The target is a HEPN domain-containing protein from Rhizopus, and the sequence used here may be just one domain of it.

Target sequence: MSFQDKDIRAFEKSFQIAADEMVYAIESQGSIYYRGDFLAASEAVHLCIDQFHDLLHSLKPDKSHIFQLKWSEPLFKLRSRLDSLPSPKDKDN

The site is mostly helical, taking in target residues Ile17, Glu21, Tyr24, Tyr33 and much of the stretch from Arg35 to Leu47, along with loop residues Ile32, Asp90, Lys91 and Asp92. The binder is a nanobody, numbered sequentially along its chain rather than by an antibody scheme.

Starting binder: EVQLVESGGGVVQPGGSLRLSCVASRIIVELSRMAWYRQTPGNQRDWLATITPAGIIVYADSVKGRFTVSRDNAKNTVYLQMNSLRPEDTALYYCRDDRSGYWGQGTLVTVSS

Predicted complex (target, then binder):
Amino acid sequence: MSFQDKDIRAFEKSFQIAADEMVYAIESQGSIYYRGDFLAASEAVHLCIDQFHDLLHSLKPDKSHIFQLKWSEPLFKLRSRLDSLPSPKDKDN
Amino acid sequence: EVQLVESGGGVVQPGGSLRLSCVASRIIVELSRMAWYRQTPGNQRDWLATITPAGIIVYADSVKGRFTVSRDNAKNTVYLQMNSLRPEDTALYYCRDDRSGYWGQGTLVTVSS
């Protein structure tokens, strides 16, 4: 397994983690658990986006193109789903 | 049944530090979504921090920079290191395992001069 294949698998794992955290946040809306779940989902998605951009710059051109074609839309949809969630309320009003 | 036991609470001066522990049984802490909460009389439990199995750690703004969560896998324990404590940090502190939904019984922290 090449170092680039290992990096791609790490991204794929990060994407799955972000998707899982999103489910927690979606399911806990309106509960005392939501703020923690939302922040964890936000952090996971942000890290996943950072890894995506890092890989686009470090992968060889042909791998970078295939990677971008495969993952741009799923990642955009994940980011859009996060953006559609209500902001967690502070403790007060 | 899952059992969570918090300890390490006590009385401390403002600006002081305490380290809370949450010892778990019948779950593996490293594989669990664990969180810390606190409660003052007459109020709902407030979320403080979460650590996920993947190692994502997030904090409430009121404690960010002062509190730190960590794990010790060999002891099946989650910690809350509390620094720069303030009188408003006085509360009953709970850990929670999100997977099972179980709560600990809590440990009391009093910050008083």
């Amino acid at each position: 397994m090449s170092f680039q294949d290992k990096d791609i698998r790490a991204f794929e794992k990060s994407f799955q983690i972000a998707a899982d955290e999103m489910v927690y946040a979606i399911e806990s809306q309106g509960s005392i658990y939501y703020r923690g779940d939302f922040l964890a989902a936000s952090e996971a998605v942000h890290l996943c986006i950072d890894q995506f951009h890092d890989l686009l710059h470090s992968l060889k051109p042909d791998k970078s193109h295939i990677f971008q074609l495969k993952w741009s839309e799923p990642l955009f949809k994940l980011r859009s789903r996060l953006d559609s969630l209500p902001s967690p309320k502070d403790k007060d009003n | 049944e899952v059992q969570l036991v918090e300890s390490g609470g006590g009385v401390v001066q403002p600006g002081g530090s305490l380290r809370l522990s949450c010892v778990a049984s019948r779950i593996i802490v490293e594989l669990s979504r664990m969180a810390w909460y606190r409660q003052t009389p007459g109020n709902q439990r407030d979320w403080l921090a979460t650590i996920t199995p993947a190692g994502i750690i997030v904090y409430a703004d009121s404690v960010k920079g002062r509190f730190t969560v960590s794990r010790d896998n060999a002891k099946n324990t989650v910690y809350l290191q509390m620094n720069s404590l303030r009188p408003e940090d006085t509360a009953l502190y709970y850990c929670r395992d999100d997977r099972s939904g179980y709560w600990g019984q809590g440990t009391l922290v009093t910050v008083s001069s």

All structures and binding effects described here are computed, and none is measured in the laboratory. Each mutant is built on and compared with the template, meaning the best design up to that point.

## Mutant 1: Tyr59Phe + Arg96Tyr

Carrying Tyr59Phe + Arg96Tyr, the binder is predicted to attach to the target about as firmly as before. In CDR2, position 59 only grazes target Leu39, with or without its hydroxyl. In CDR3, tyrosine lies against target Tyr33 just as arginine does, which suggests that this contact can do without a positive charge. Neither swap is kept.

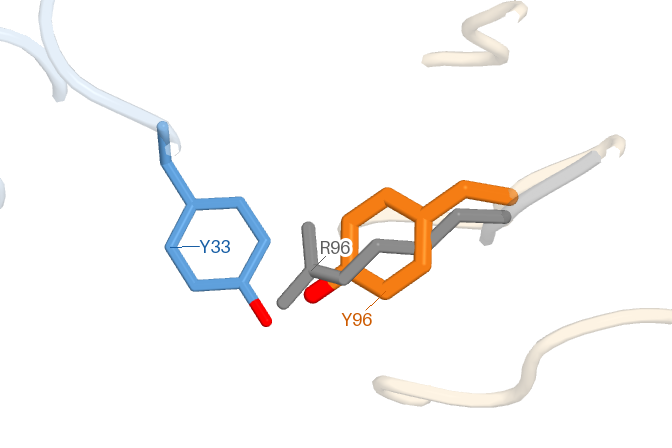
Arg96Tyr beside target Tyr33, with the old side chain in gray, the new one in orange and target residues in blue. Here and below, any dashes link polar atoms that lie close in one sampled model; the text counts only contacts that most of the models share.

## Mutant 2: Arg33Gln

With Arg33Gln, the binder's predicted affinity falls sharply. Arg33, in CDR1, forms salt bridges with target Glu21 and Asp37 and rests against target Tyr24. Glutamine is shorter and neutral, and the mutant cannot be placed reliably on the target. This template appears to depend on the arginine's charge or reach, and it keeps Arg33.

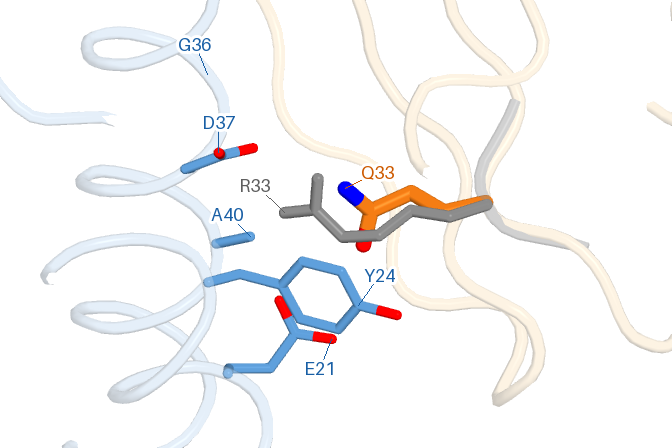
Arg33Gln laid onto the template's pose, near target Glu21, Tyr24 and Asp37.

## Mutant 3: Val58Gln

Val58Gln is computed to be strongly unfavorable for binding. Val58, in CDR2, sits against target Leu39 and Ala40, a nonpolar patch of helix. No dependable binding geometry emerges with glutamine, whose longer, polar side chain is probably a poor match for that surface. The valine stays.

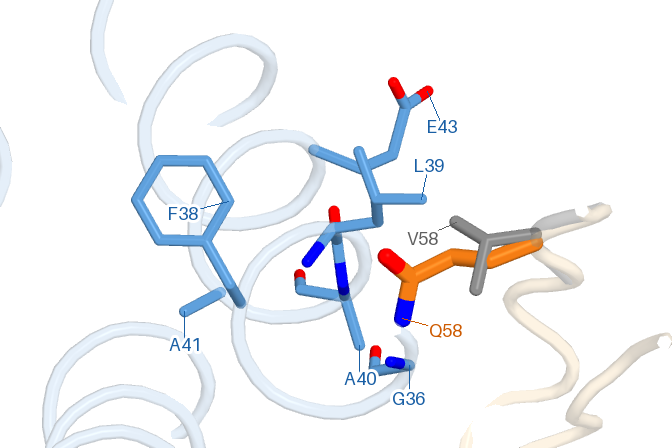
Val58Gln superimposed on the template's pose, near target Leu39, Ala40 and Glu43.

## Mutant 4: Arg33Leu

When Arg33Leu is present, the binder's hold on the target is expected to loosen greatly. Leucine could in principle lie against target Tyr24, but it offers neither charge nor hydrogen bonds to target Glu21 and Asp37. The mutant's position on the target is uncertain, plausibly because both acids lose their partner, and the swap is dropped.

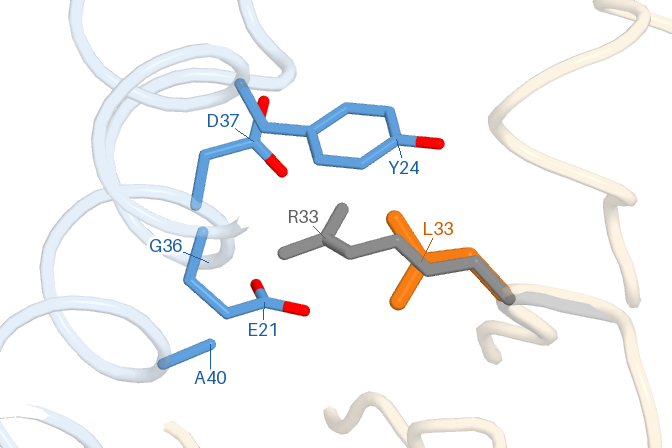
Arg33Leu laid onto the template's pose, near target Glu21, Tyr24 and Asp37.

## Mutant 5: Arg33Asn

On this prediction, Arg33Asn would make binding much weaker. Asparagine can donate hydrogen bonds, but it is uncharged and may be too short to span target Glu21 and Asp37 as arginine does. No well-defined complex results, and the template is unchanged.

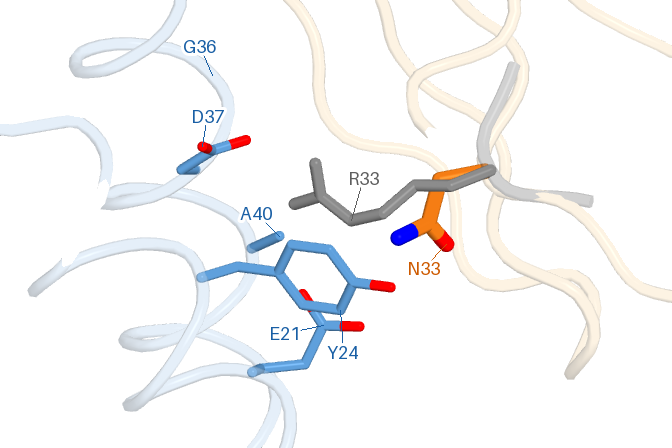
Arg33Asn overlaid on the template's pose, near target Glu21, Tyr24 and Asp37.

## Mutant 6: Ala54Gly + Asp98Ile

Carrying Ala54Gly + Asp98Ile, the binder is predicted to attach far less firmly. In the template, Ala54 of CDR2 contacts target Ile17, while Asp98 of CDR3 sits close to the like charge of target Asp37. The pair of swaps removes a methyl group at the first site and puts a branched hydrocarbon at the second. The mutant has no trustworthy placement, and the loss cannot be assigned to either swap alone. Both are discarded.

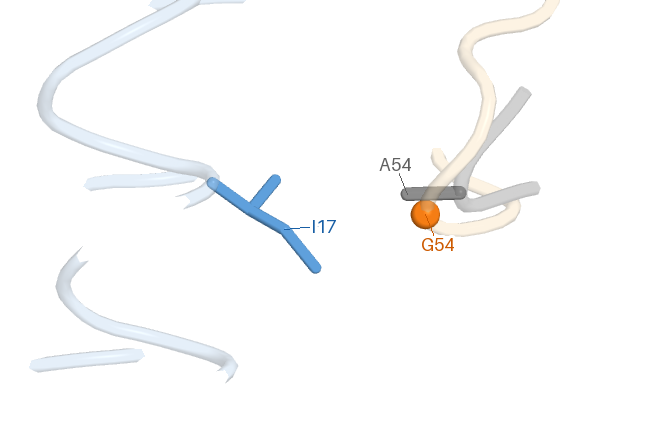
Ala54Gly next to target Ile17.

## Mutant 7: Val58Met + Arg96Met

With Val58Met + Arg96Met, computed affinity drops steeply. Flexible methionines replace the valine on target Leu39 and Ala40 and the arginine on target Tyr33, and the binder no longer settles into a clear pose. Position 58 is the likelier cause, since it also rejects glutamine whereas position 96 accepts tyrosine in mutant 1, but the two swaps are not tested separately. Neither is retained.

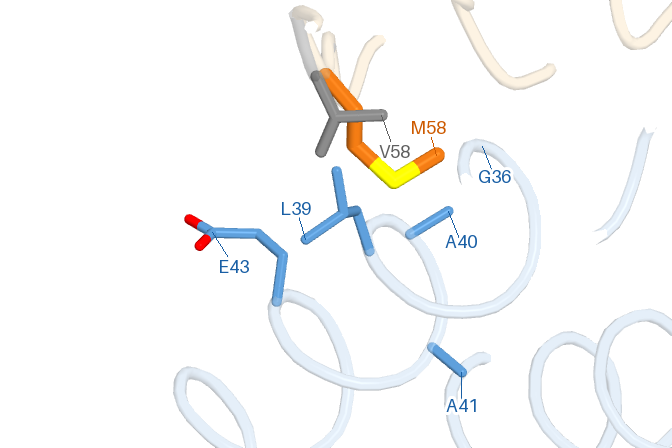
Val58Met laid onto the template's pose, near target Leu39, Ala40 and Glu43.

## Mutant 8: Ala54Asn

Ala54Asn has essentially no effect on predicted binding. Asparagine contacts target Ile17 as alanine does, so this position seems to have room for a somewhat larger, polar group. Elsewhere, binder Gln44 takes over from binder Trp103 against target Ile32. The template keeps its alanine.

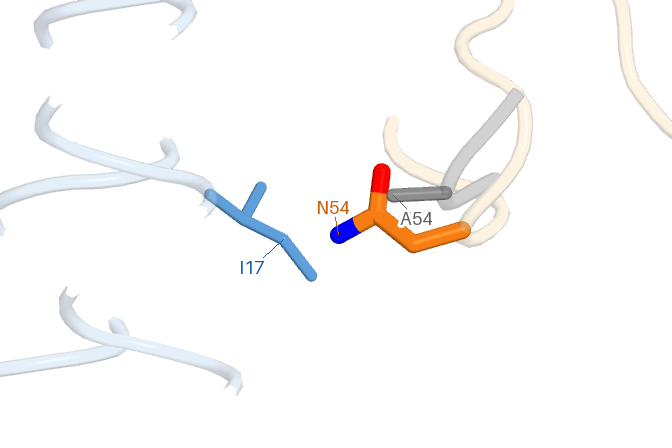
Ala54Asn next to target Ile17.

## Mutant 9: Thr52Ile

With Thr52Ile in place, the binder's hold is expected to tighten. Thr52, in CDR2, makes only marginal contact with target Glu21 and Ala40, whereas isoleucine sits firmly against Glu21. Binder Arg33 now also presses against Glu21, and binder Val58 reaches target Glu43. Glutamate has a short hydrocarbon stem beneath its charge, and the larger, nonpolar isoleucine probably covers it better than threonine can.

Binder Gln44 again replaces Trp103 on target Ile32, although the same exchange brings no benefit in mutant 8. This mutant becomes the template.

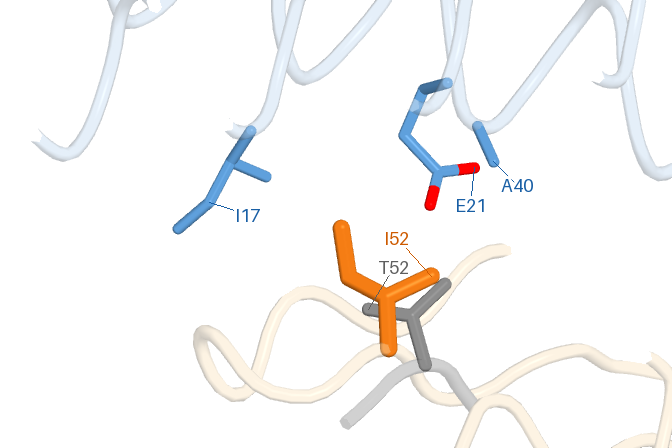
Thr52Ile among target Ile17, Glu21 and Ala40.

## Mutant 10: Arg33Gln

On the template containing Ile52, Arg33Gln is predicted to make binding much weaker. The swap gives up the salt bridges to target Glu21 and Asp37 and disturbs the packing on Glu21 and Tyr24, leaving the binder without a reliable position. The added contact from Ile52 is apparently not enough to compensate, so Arg33 remains.

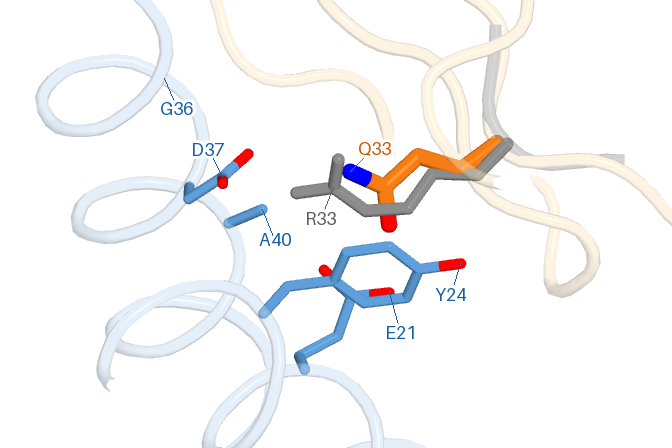
Arg33Gln superimposed on the pose of the Ile52 template, near target Glu21, Tyr24 and Asp37.

## Mutant 11: Arg33Trp

Carrying Arg33Trp, the binder is expected to attach much less firmly. Tryptophan offers a broad ring for target Tyr24, but it is rigid, uncharged and has a single hydrogen-bond donor. It probably fits poorly where arginine serves both target Glu21 and Asp37. No convincing complex is obtained, and the swap is rejected.

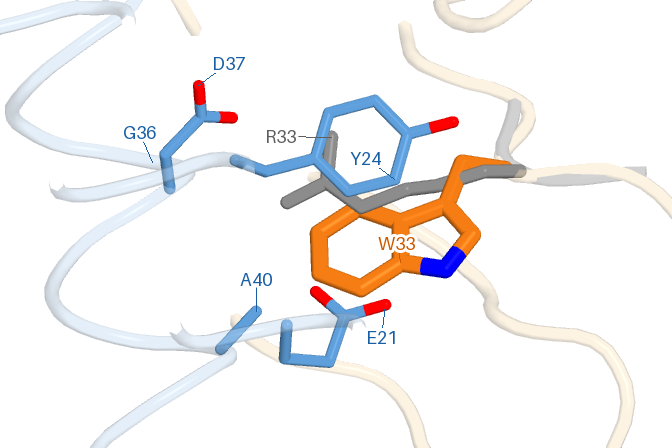
Arg33Trp laid onto the template's pose, near target Glu21, Tyr24 and Asp37.

## Mutant 12: Ile56Leu

With Ile56Leu, predicted affinity holds roughly steady. In the template, Ile56 of CDR2 lies across target Glu43, Ala44 and Leu47. Leucine keeps the first two contacts and loses the third, which suggests that nonpolar bulk matters more here than the exact branching. The template retains isoleucine.

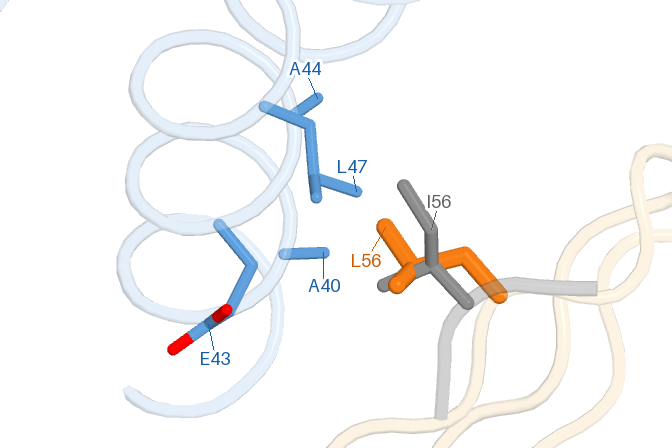
Ile56Leu against target Ala40, Glu43, Ala44 and Leu47.

## Mutant 13: Val58Ala

Val58Ala is modelled as strongly unfavorable. Alanine still touches target Leu39 and Ala40 but no longer reaches target Glu43. The contact change is modest for so large a loss, though removing two methyl groups may leave the patch underfilled. Taken with the glutamine result, this points to a close fit for valine, which is kept.

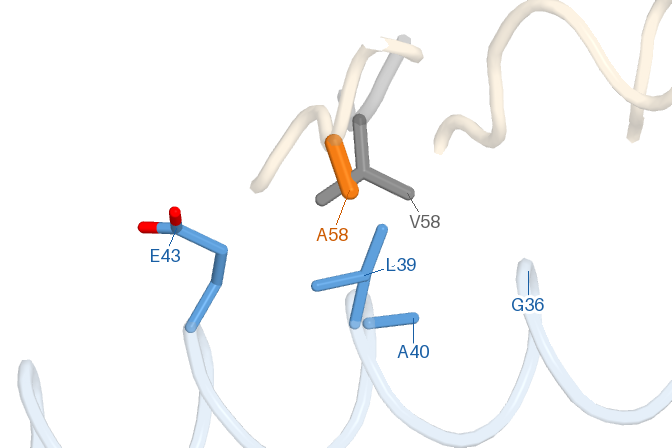
Val58Ala near target Gly36, Leu39, Ala40 and Glu43.

## Mutant 14: Asp98Ser

When Asp98Ser is present, the modelled hold on the target tightens. Asp98 places a negative charge near target Asp37, whereas serine is neutral and lightly brushes target Tyr24. Relief of that repulsion is the likely benefit. Isoleucine also removes the charge in mutant 6, but it is bulkier and comes with a second swap, so the size of the replacement may matter too.

Elsewhere, binder Asp46 gains contact with target Lys91, and binder Ala54 eases away from target Ile17. This mutant becomes the template.

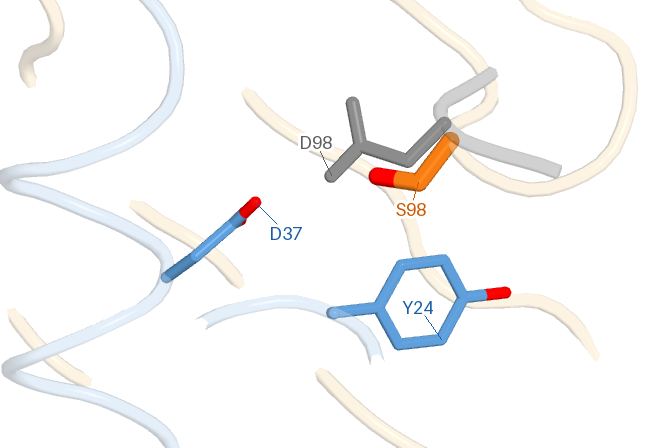
Asp98Ser near target Tyr24 and Asp37.

## Mutant 15: Arg33Gln + Ala54Gly

On this prediction, Arg33Gln + Ala54Gly would make binding stronger. Gln33 replaces the salt bridges with hydrogen bonds to target Glu21 and Asp37, and it still rests on target Tyr24. Gly54, like the alanine before it, hardly meets target Ile17, but neighboring binder Pro53 now lies against that residue.

The result contrasts with mutants 2 and 10, both of which contain Asp98 and Ala54. One possibility is that arginine is needed to offset Asp98 near the target's acids, and becomes dispensable once serine is there. Another is that glycine lets CDR2 settle closer to the target. Neither swap is tested alone on this template, so the gain belongs to the pair, and both are carried forward.

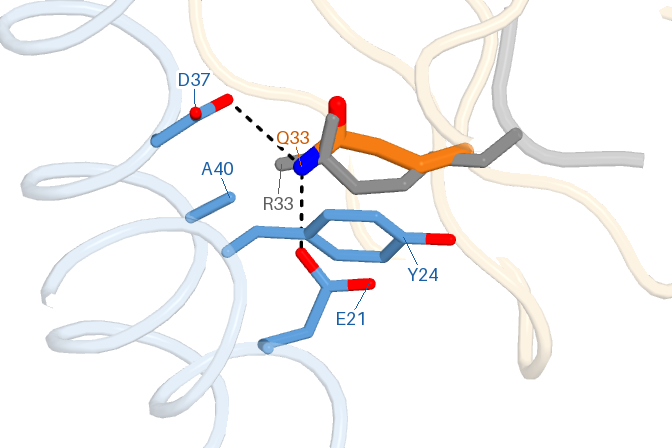
Arg33Gln with target Glu21, Tyr24, Asp37 and Ala40.

## Mutant 16: Ile52Tyr

Carrying Ile52Tyr, the binder is predicted to attach far less firmly. Isoleucine fits against target Glu21, while the tyrosine mutant yields no dependable pose. The long, rigid ring is probably too large for a space that isoleucine fills better than threonine does. Ile52 stays.

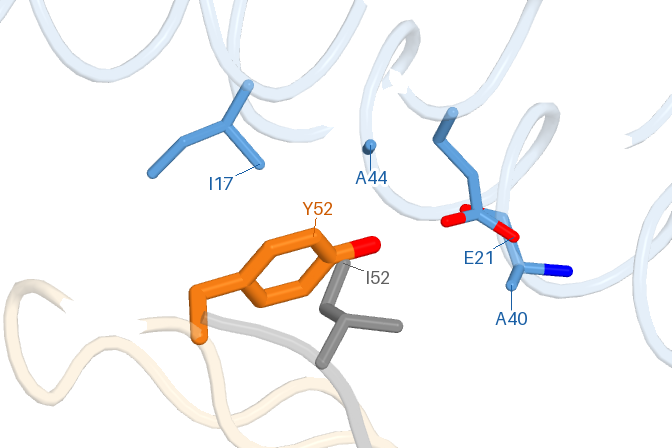
Ile52Tyr laid onto the template's pose, near target Ile17, Glu21, Ala40 and Ala44.

## The final design

The best design is mutant 15, which differs from the start by Arg33Gln + Thr52Ile + Ala54Gly + Asp98Ser. Its predicted binding is far stronger than the starting binder's, and its interface is modelled with confidence.

Final binder: EVQLVESGGGVVQPGGSLRLSCVASRIIVELSQMAWYRQTPGNQRDWLATIIPGGIIVYADSVKGRFTVSRDNAKNTVYLQMNSLRPEDTALYYCRDSRSGYWGQGTLVTVSS

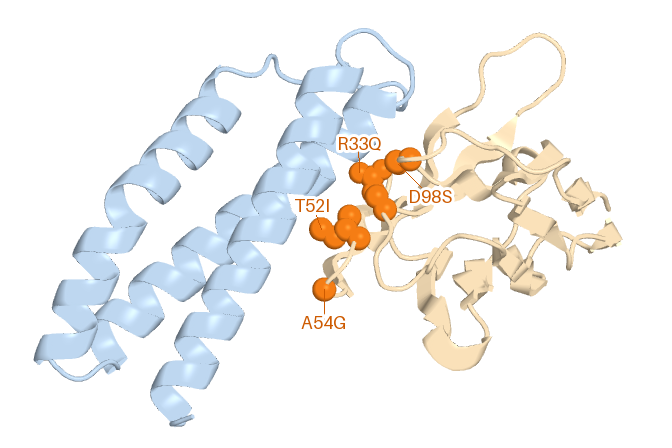
The whole final complex, with the target in pale blue, the binder in pale orange and side chains that differ from the start as orange spheres.

## What the predictions favor

At binder position 33, the predictions favor a long hydrogen-bond donor that reaches target Glu21 and Asp37 while resting on Tyr24. Arginine serves in the earlier templates, and glutamine succeeds only alongside Ser98 and Gly54. Leucine, asparagine and tryptophan fare badly, though each is tested only with Asp98 present. Position 98, close to target Asp37, does better with a small, neutral serine than with an acid.

In CDR2, the preference is for nonpolar side chains of the right size: isoleucine at 52 against target Glu21, isoleucine or leucine at 56 against target Glu43 and Ala44, and valine at 58 against target Leu39, Ala40 and Glu43. Binder Pro53 covers target Ile17, while positions 54, 59 and 96 appear more tolerant.

The framework also takes part in the modelled interface, although these positions are not varied. Binder Trp47 lies on target Arg35, Gly36 and Leu39, and binder Tyr37 and Trp103 join Arg96 around target Tyr33. Binder Asp61 forms a salt bridge with target Arg35, while sitting near the like charge of target Asp90.

The predictions argue against negative charge beside target Asp37, a large ring at binder position 52, and either a smaller or a longer side chain at 58. They also indicate that a swap that fails on one template can be worth revisiting once other residues at the interface have changed.